# Mutating a minibinder against a Marinobacterium DUF306 domain-containing protein

Target sequence: MYRTLSLAAMIALSAGCASQGGHTTMGTTKDPDAVKGVTWQWLSKTTDKERLEVTEPERYTFALQPDGRVYARFDCNQGNGAYEISSGKLEFGPIAMTRKACLPGSLDSTYAQALVKVESFRVEDGELILGLDDDGSMHFRAAP

Starting binder sequence: QDFRGELSPEDVAEFLELMAEHGLLEAFFRYRSVGYLYDPFETYRILKGFFSRDEIIRIYIILLTGEENPSEEDRELLRRFVRFMREVRRALR

Predicted structure:
């Protein structure tokens, strides 16, 4: 008699606590906690003149560390920098990046140049959307 | 708050000497080709007008070593650095 009720209650409470993963199915959030601790993979960049689709999102990532550092992957390169985040606002400082010669067609420089333009964020339906200071945007998915 | 100016040979030498004095020269050259969004020598030229020598070195230690756990003072310094470099970017645009 006791095993079914106790398991259901514990599972329900645990499921509620597990919702911190940034997969919001029914809305928009500007809470910094929805962004921190997740590895984000770059999907696209849109400006008024162009749309860039990323064919290998796993090669262009960032993750916000709790200590105020950002770690990022730039194709064959990696880098780190400082960030500041508050409700709906995200800013990066300069990023120190390794400089291996990636294969032709790499977006390593494009991604690095876009990240420093970031000024805002929102998480919408599990997708991270970054606003740029040139009115462009970048879309990210959470790493699997 | 005019951040424009010319990079002098003295600025370059000063920065490299500062890196050498604190054992950061090898790390700087290993990551010298990093995709800094600002030129590191230009960054130093600008920073030294607004940050102390100790503050500048602390920023570079935190960023170039990557593995040190920053103190609360270090985190405040990093936030001030991010805000400042954002202002520089806006002014130089």
């Amino acid at each position: 008699m006791y095993r079914t009720l106790s398991l259901a209650a514990m599972i329900a409470l645990s499921a509620g606590c597990a919702s911190q993963g940034g997969h919001t199915t029914m809305g928009t959030t500007k809470d910094p906690d929805a962004v921190k601790g997740v590895t984000w993979q770059w999907l696209s960049k849109t400006t008024d003149k162009e749309r860039l689709e990323v064919t290998e999102p796993e090669r262009y990532t960032f993750a916000l560390q709790p200590d105020g550092r950002v770690y990022a992957r730039f194709d064959c390169n990696q880098g780190n920098g400082a960030y500041e985040i508050s409700s709906g606002k995200l800013e990066f400082g300069p990023i120190a990046m390794t400089r291996k010669a990636c294969l032709p067609g790499s977006l390593d420089s494009t991604y690095a140049q876009a990240l420093v333009k970031v000024e805002s964020f929102r998480v919408e339906d599990g997708e991270l959307i970054l606003g740029l200071d040139d009115d462009g945007s970048m879309h990210f998915r959470a790493a699997p | 708050q005019d951040f424009r100016g010319e990079l002098s040979p003295e600025d370059v030498a000063e920065f490299l000497e500062l890196m050498a004095e604190h054992g950061l020269l090898e790390a700087f050259f290993r990551y010298r080709s990093v995709g800094y969004l600002y030129d590191p020598f230009e960054t130093y030229r600008i920073l030294k007008g607004f940050f102390s020598r100790d503050e500048i070195i602390r920023i570079y230690i935190i960023l170039l070593t990557g593995e040190e756990n920053p103190s609360e003072e270090d985190r405040e310094l990093l936030r001030r650095f991010v805000r400042f470099m954002r202002e520089v970017r806006r002014a130089l645009r």

All structures and binding effects here are model predictions, and experiments might show something different.

## Helix 4, helix 5 and the binder's loops

The first design was p.Leu64Glu + p.Glu68Gln. Binder Leu64, in helix 4, had only grazed target Ala96, as loop residue Glu68 had target Arg69. Per the model, the pair probably impaired recognition severely, and no reliable binding pose emerged. Such slight contacts hardly explained that, though leucine may have supported the binder's own fold.

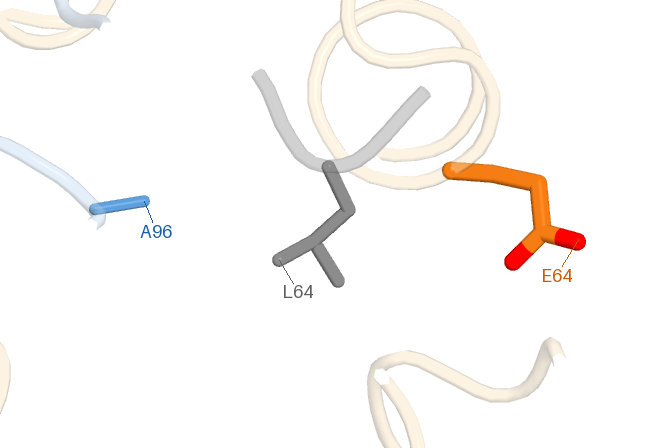
Binder p.Leu64Glu overlaid on the earlier pose near target Ala96, with the old side chain gray, the new one orange and the target blue. These views use one predicted model apiece and draw its polar contacts as dashes; the discussion ignores those that don't recur across predictions.

In p.Tyr36Glu + p.Arg79Lys, the old loop tyrosine had no stable target contact, and the helix 5 arginine just brushed target Glu84. Predicted affinity was roughly retained, so the starting binder stayed the running best. The replacements behaved much like the originals, while binder Arg93 lost its salt bridge to target Asp133 at no evident cost.

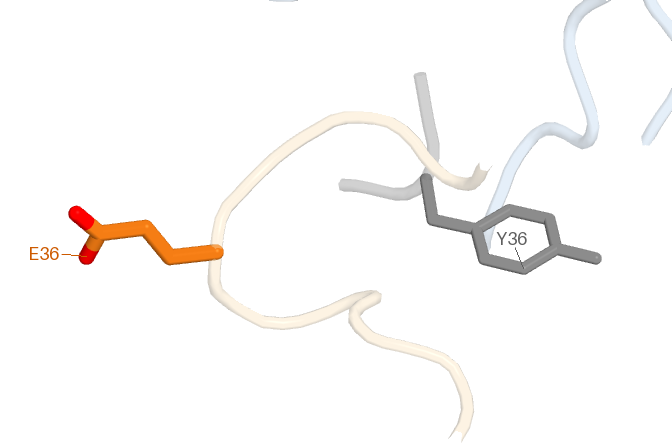
Binder p.Tyr36Glu, with no target residue near enough to draw.

Next, p.Val82Gly removed a helix 5 side chain that sat against target Ala82, Tyr83, Glu91 and Gly93. After this mutation, the binder was predicted to hold on far more loosely than the running best. It could not be placed reliably, probably because glycine gave up that packing and also tends to destabilize helices.

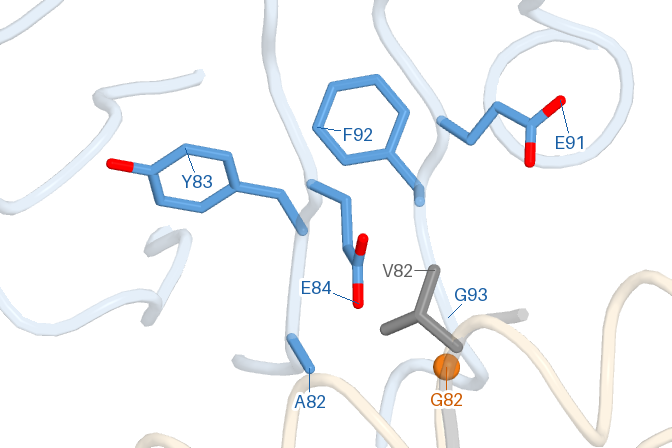
Binder p.Val82Gly facing target Ala82, Tyr83, Glu91 and Gly93.

The mutation p.Leu64Ala shortened the leucine that grazed target Ala96. Against the running best, it was predicted to make a much poorer binder, without a dependable pose. Since alanine added no charge, the lost hydrophobic bulk seemed to matter, perhaps for holding helix 4 in place.

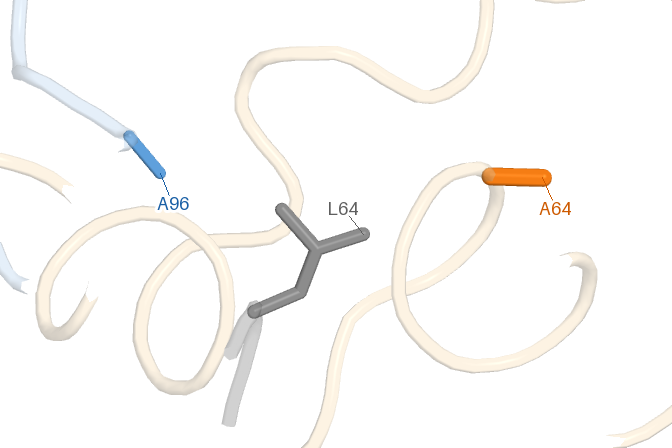
Binder p.Leu64Ala overlaid on the earlier pose beside target Ala96.

The design p.Leu63Phe + p.Arg83Ala + p.Arg93Tyr replaced a helix 4 leucine lying on target Gly81 and arginines that formed salt bridges with target Glu84 and Asp133, respectively. The model suggested badly impaired recognition and gave no trustworthy complex. Crowding by phenylalanine, the missing charge pairs, or both could have been responsible.

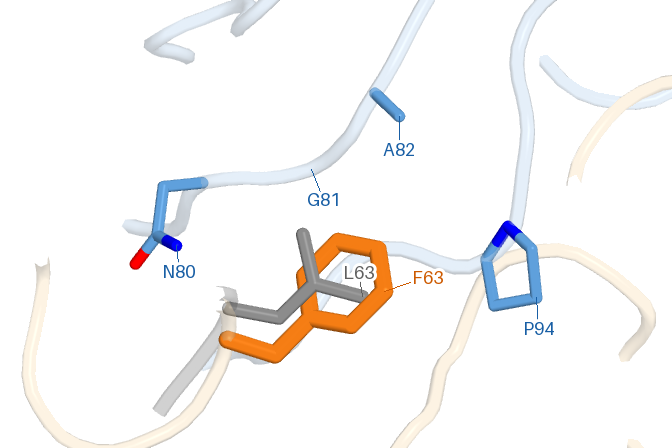
Binder p.Leu63Phe near target Asn80, Gly81, Ala82 and Pro94.

With p.Glu67Asp + p.Met85Arg, the changes fell on a loop glutamate skimming target Arg69 and a helix 5 methionine resting on target Pro94. Computed affinity was greatly diminished versus the running best, and the pose was uncertain. Putting a charge against proline's nonpolar ring seemed the likelier problem, although neither mutation was tried alone.

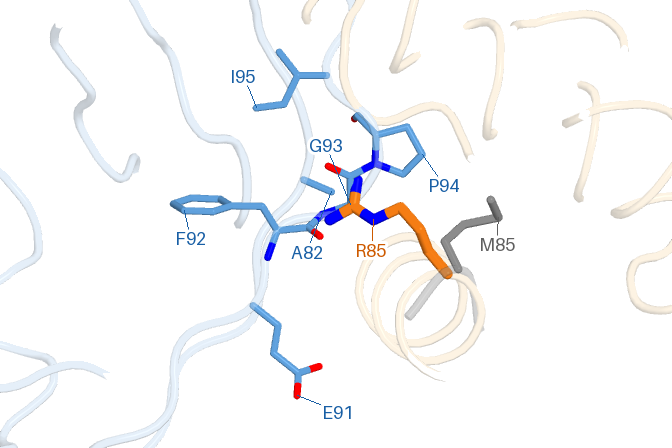
Binder p.Met85Arg overlaid on the earlier pose near target Gly93, Pro94 and Ile95.

Then came p.Ser33Arg + p.Phe81Gln + p.Arg89His. Binder loop residue Ser33 had no regular partner; in helix 5, Phe81 lay on target Pro94, and Arg89 touched target Lys117 and paired with target Asp133. Afterwards, the modelled grip was looser than the running best's. No clear pose resulted, plausibly because glutamine lacked the aromatic surface and mostly neutral histidine made a poor partner for aspartate.

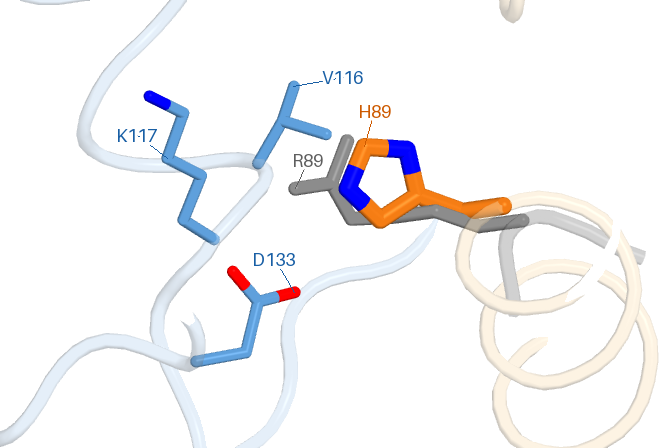
Binder p.Arg89His beside target Val116, Lys117 and Asp133.

In p.Pro70Tyr + p.Arg75Lys + p.Val82Asn, the loop proline had contacted target Asp67 and Arg69, the helix 5 arginine target Asp67, and the valine the patch around target Tyr83. Against the running best, the prediction was a far poorer binder with no settled placement. Polar asparagine may have suited the valine's site badly, but the other mutations could have contributed.

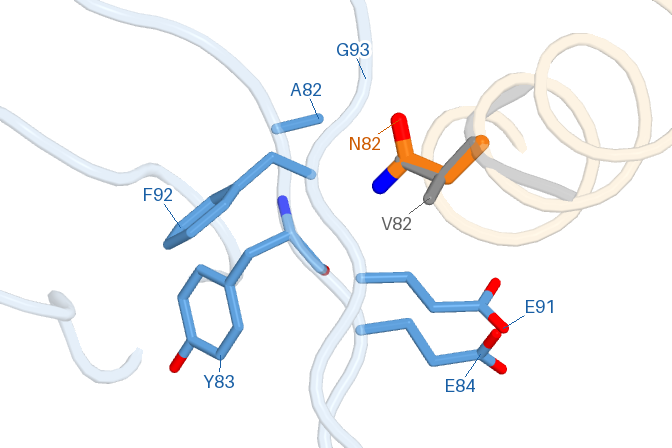
Binder p.Val82Asn overlaid on the earlier pose by target Ala82, Tyr83, Glu91 and Gly93.

The single mutation p.Leu78Trp enlarged a helix 5 residue seated on target Ala82. Per the model, recognition probably suffered heavily. There was no convincing pose to inspect, but tryptophan was presumably too large to fit between the helix and the target's strand.

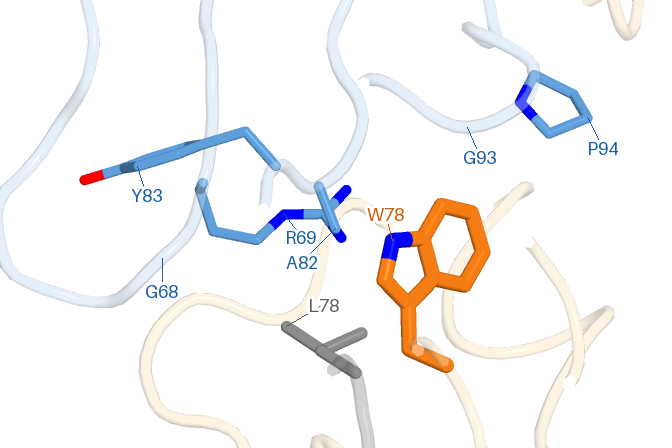
Binder p.Leu78Trp among target Arg69, Ala82, Tyr83 and Pro94.

With p.Val82Lys, the valine on target Ala82, Tyr83, Glu91 and Gly93 became long and positively charged. Predicted affinity dropped sharply from the running best, with no credible complex. Despite nearby target glutamates, this site apparently needed compact nonpolar packing more than a complementary charge.

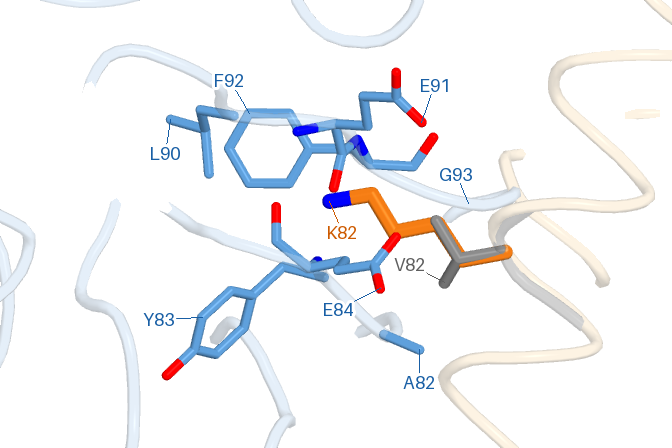
Binder p.Val82Lys overlaid on the earlier pose near target Tyr83, Glu84 and Glu91.

## The loop facing target Asp67 and Arg69

The mutation p.Pro70Leu exchanged the loop proline that leaned on target Asp67 and Arg69. After it, the binder was predicted to hold on far more tightly, and this became the running best. Leucine kept both partners, while binder Phe29 gained a backbone hydrogen bond to target Arg99 and binder Val82 reached target Glu84. Releasing proline's backbone constraint may have let the whole binder seat better.

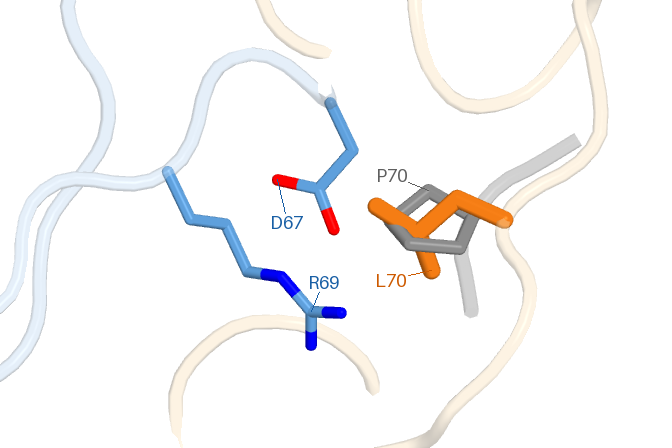
Binder p.Pro70Leu against target Asp67 and Arg69.

## Along target Pro94 to Arg99

On that background came p.Val34Ala + p.Phe81Tyr. Binder loop residue Val34 had touched target Ile95, Met97 and Ala112, sharing a backbone hydrogen bond with the isoleucine, while binder Phe81 covered target Pro94. Per the model, the pair probably enhanced recognition, and both were carried forward. Alanine lost only the target Ala112 contact, tyrosine stayed on the proline, and binder Arg86 gained a hydrogen bond to the backbone of target Phe92. This design alone could not apportion the credit.

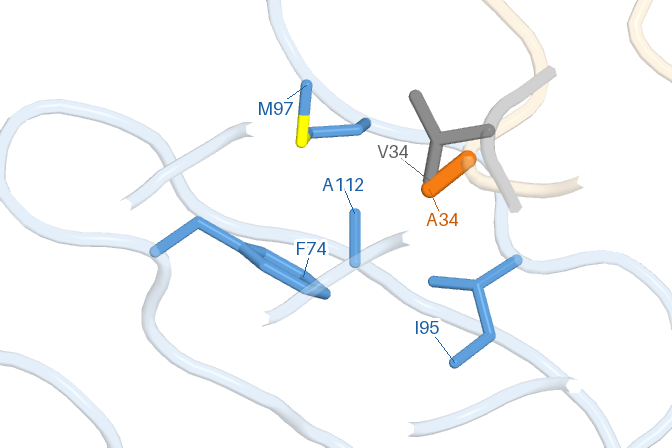
Binder p.Val34Ala near target Phe74, Ile95, Met97 and Ala112.

The reversal p.Ala34Val changed the alanine on target Ile95 and Met97 while keeping binder Tyr81. Computed affinity was essentially retained, so the running best kept alanine. Valine preserved the backbone bond and touched target Ala112 again, with some contacts shifting elsewhere. Either residue seemed adequate, pointing to p.Phe81Tyr as the likelier source of the preceding gain, though its unchanged contact did not explain why.

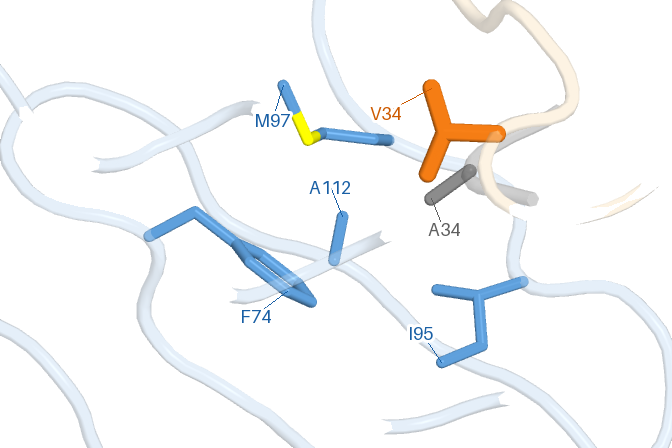
Binder p.Ala34Val near target Phe74, Ile95, Met97 and Ala112.

In p.Arg30Asn + p.Tyr31Ser + p.Leu63Phe, the helix 2 arginine had skimmed target Met97 through Arg99, and the leucine sat on target Gly81. The loop tyrosine had covered target Ala96 through Thr98, its backbone hydrogen-bonding to target Arg99. The resulting binder was expected to hold on much more loosely than the running best. Asparagine and serine made only glancing contacts, and that bond vanished. Phenylalanine spread over target Arg69 and Asn80 through Ala82, but binder Ile62 came off target Arg69. Weaker loop packing or a displaced helix 4 could have outweighed the new contacts.

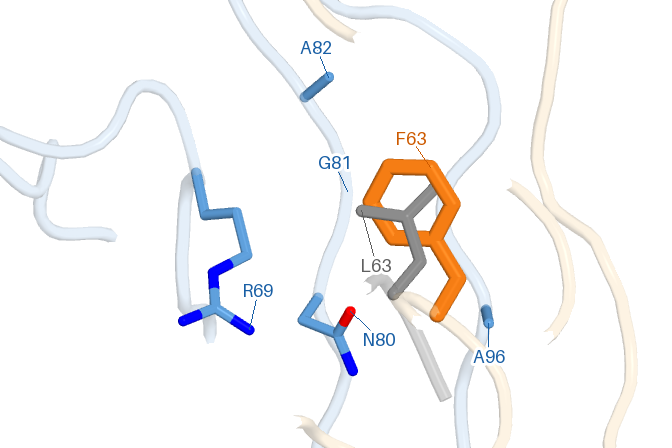
Binder p.Leu63Phe beside target Arg69, Asn80, Gly81 and Ala82.

The design p.Tyr31Arg + p.Arg32Lys + p.Arg86Val changed that same tyrosine and two arginines. Binder Arg32 had paired backbones with target Met97 and leaned on target Arg99. Binder Arg86, in helix 5, had a salt bridge to target Glu91 and hydrogen bonds to the target backbone at Phe92, Val116 and Val118. The trio was predicted to make a better binder and became the running best.

Binder Arg31 and Lys32 preserved the backbone bonds and most of the packing, probably helped by their long side chains. Binder Val86 merely rested on target Glu91. Elsewhere, binder Ala34 reached target Phe74 and binder Arg93 paired with target Asp133. With so much polar bonding gone, the contacts did not clearly explain the gain.

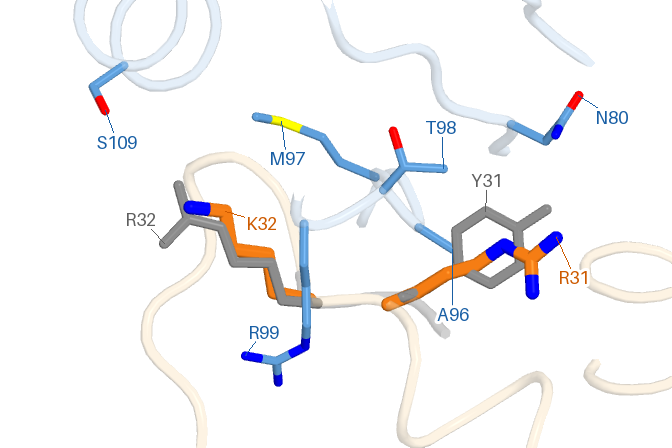
Binder p.Tyr31Arg + p.Arg32Lys along target Ala96, Met97, Thr98 and Arg99.

## Around target Val116 and Asp133, and binder helix 3

Next, p.Arg93Asn replaced the binder's terminal arginine, which paired with target Asp133. Per the model, recognition probably stayed intact, and the running best stood. Asparagine had no lasting target contact, suggesting that a salt bridge at the likely mobile chain end was worth little.

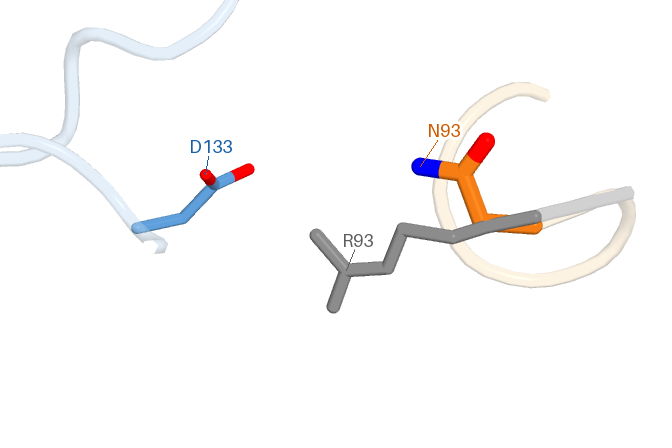
Binder p.Arg93Asn near target Asp133.

Before p.Tyr36Trp + p.Arg90Met, the running best's Tyr36 hydrogen-bonded to the backbone of target Phe92 and touched target Gly93, Pro94 and Val116. Its Arg90, in helix 5, formed a salt bridge with target Glu91. Predicted affinity was about level, and the pair was not kept. Tryptophan retained only target Pro94 and methionine brushed target Asp133, so the lost polar contacts appeared dispensable.

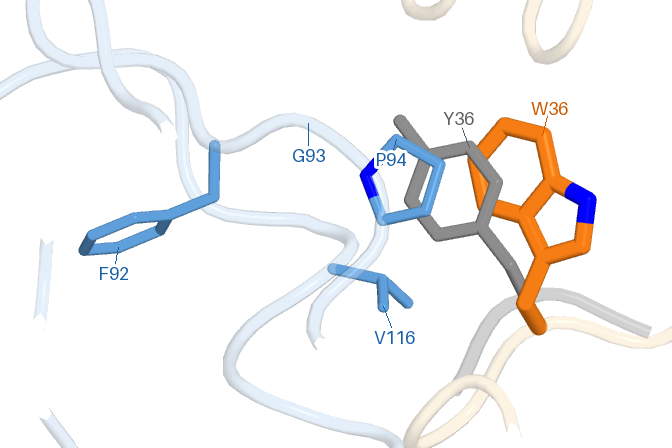
Binder p.Tyr36Trp by target Phe92, Gly93, Pro94 and Val116.

The mutation p.Glu42Thr altered a helix 3 residue with no persistent target contact. Afterwards, the modelled binder held on about as tightly as the running best, which remained in place. Threonine found no partner either, consistent with a position outside the interface.

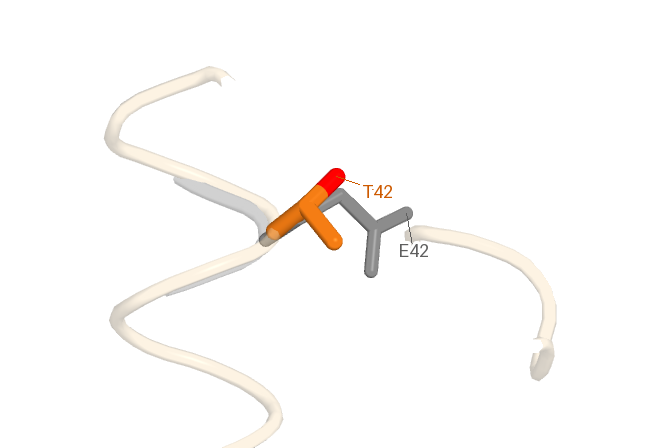
Binder p.Glu42Thr, with no target residue within drawing distance.

With p.Tyr36Thr, a small side chain replaced the tyrosine reaching target Phe92 through Pro94 and Val116. Against the running best, binding was predicted to be much the same, and tyrosine stayed. Threonine made no consistent contact, while binder Arg89 traded its salt bridge with target Asp133 for a hydrogen bond to the backbone of target Phe92, possibly compensating.

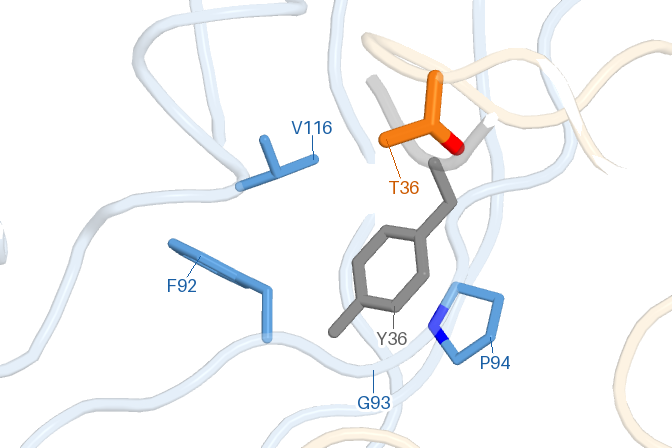
Binder p.Tyr36Thr by target Phe92, Gly93, Pro94 and Val116.

## The interface as a whole

The best design overall carried p.Tyr31Arg + p.Arg32Lys + p.Val34Ala + p.Pro70Leu + p.Phe81Tyr + p.Arg86Val and was predicted to bind far better than the start, in a confidently modelled complex.

Final binder sequence: QDFRGELSPEDVAEFLELMAEHGLLEAFFRRKSAGYLYDPFETYRILKGFFSRDEIIRIYIILLTGEENLSEEDRELLRRYVRFMVEVRRALR

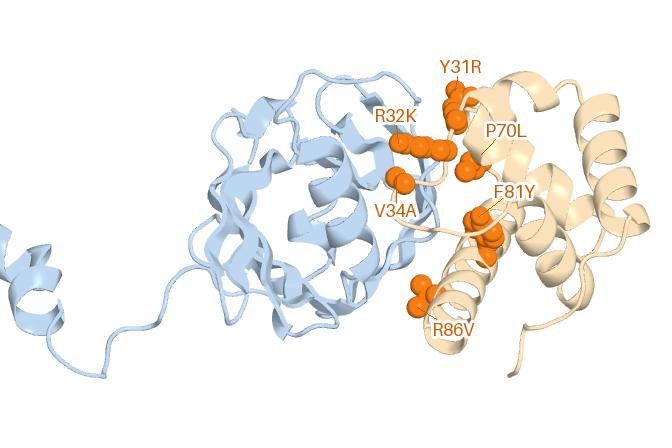
The final complex, with the target pale blue, the binder pale orange and side chains differing from the start as orange spheres.

For this target, the predictions favored close, largely nonpolar packing of helix 5 over target Ala82, Gly93 and Pro94. That meant a compact valine at binder position 82 and leucine at 78, with less direct support for tyrosine at 81 and methionine at 85. They also favored leucine at binder positions 64 and 70, the latter being the clearest single gain. Binder residues 31, 32 and 34 supplied backbone hydrogen bonds along target Ile95 to Arg99, with long side chains at the first two and a small one at the third.

The changes to avoid, by these predictions, were glycine or lysine at binder position 82, tryptophan at 78 and loss of bulk at 64. Asparagine at 82, arginine at 85 and phenylalanine at 63 were suspect, but were tried only in combinations. Binder positions 36, 42, 79, 90 and 93 tolerated the substitutions tried, suggesting that fit over the target's strands mattered more than salt bridges at the rim.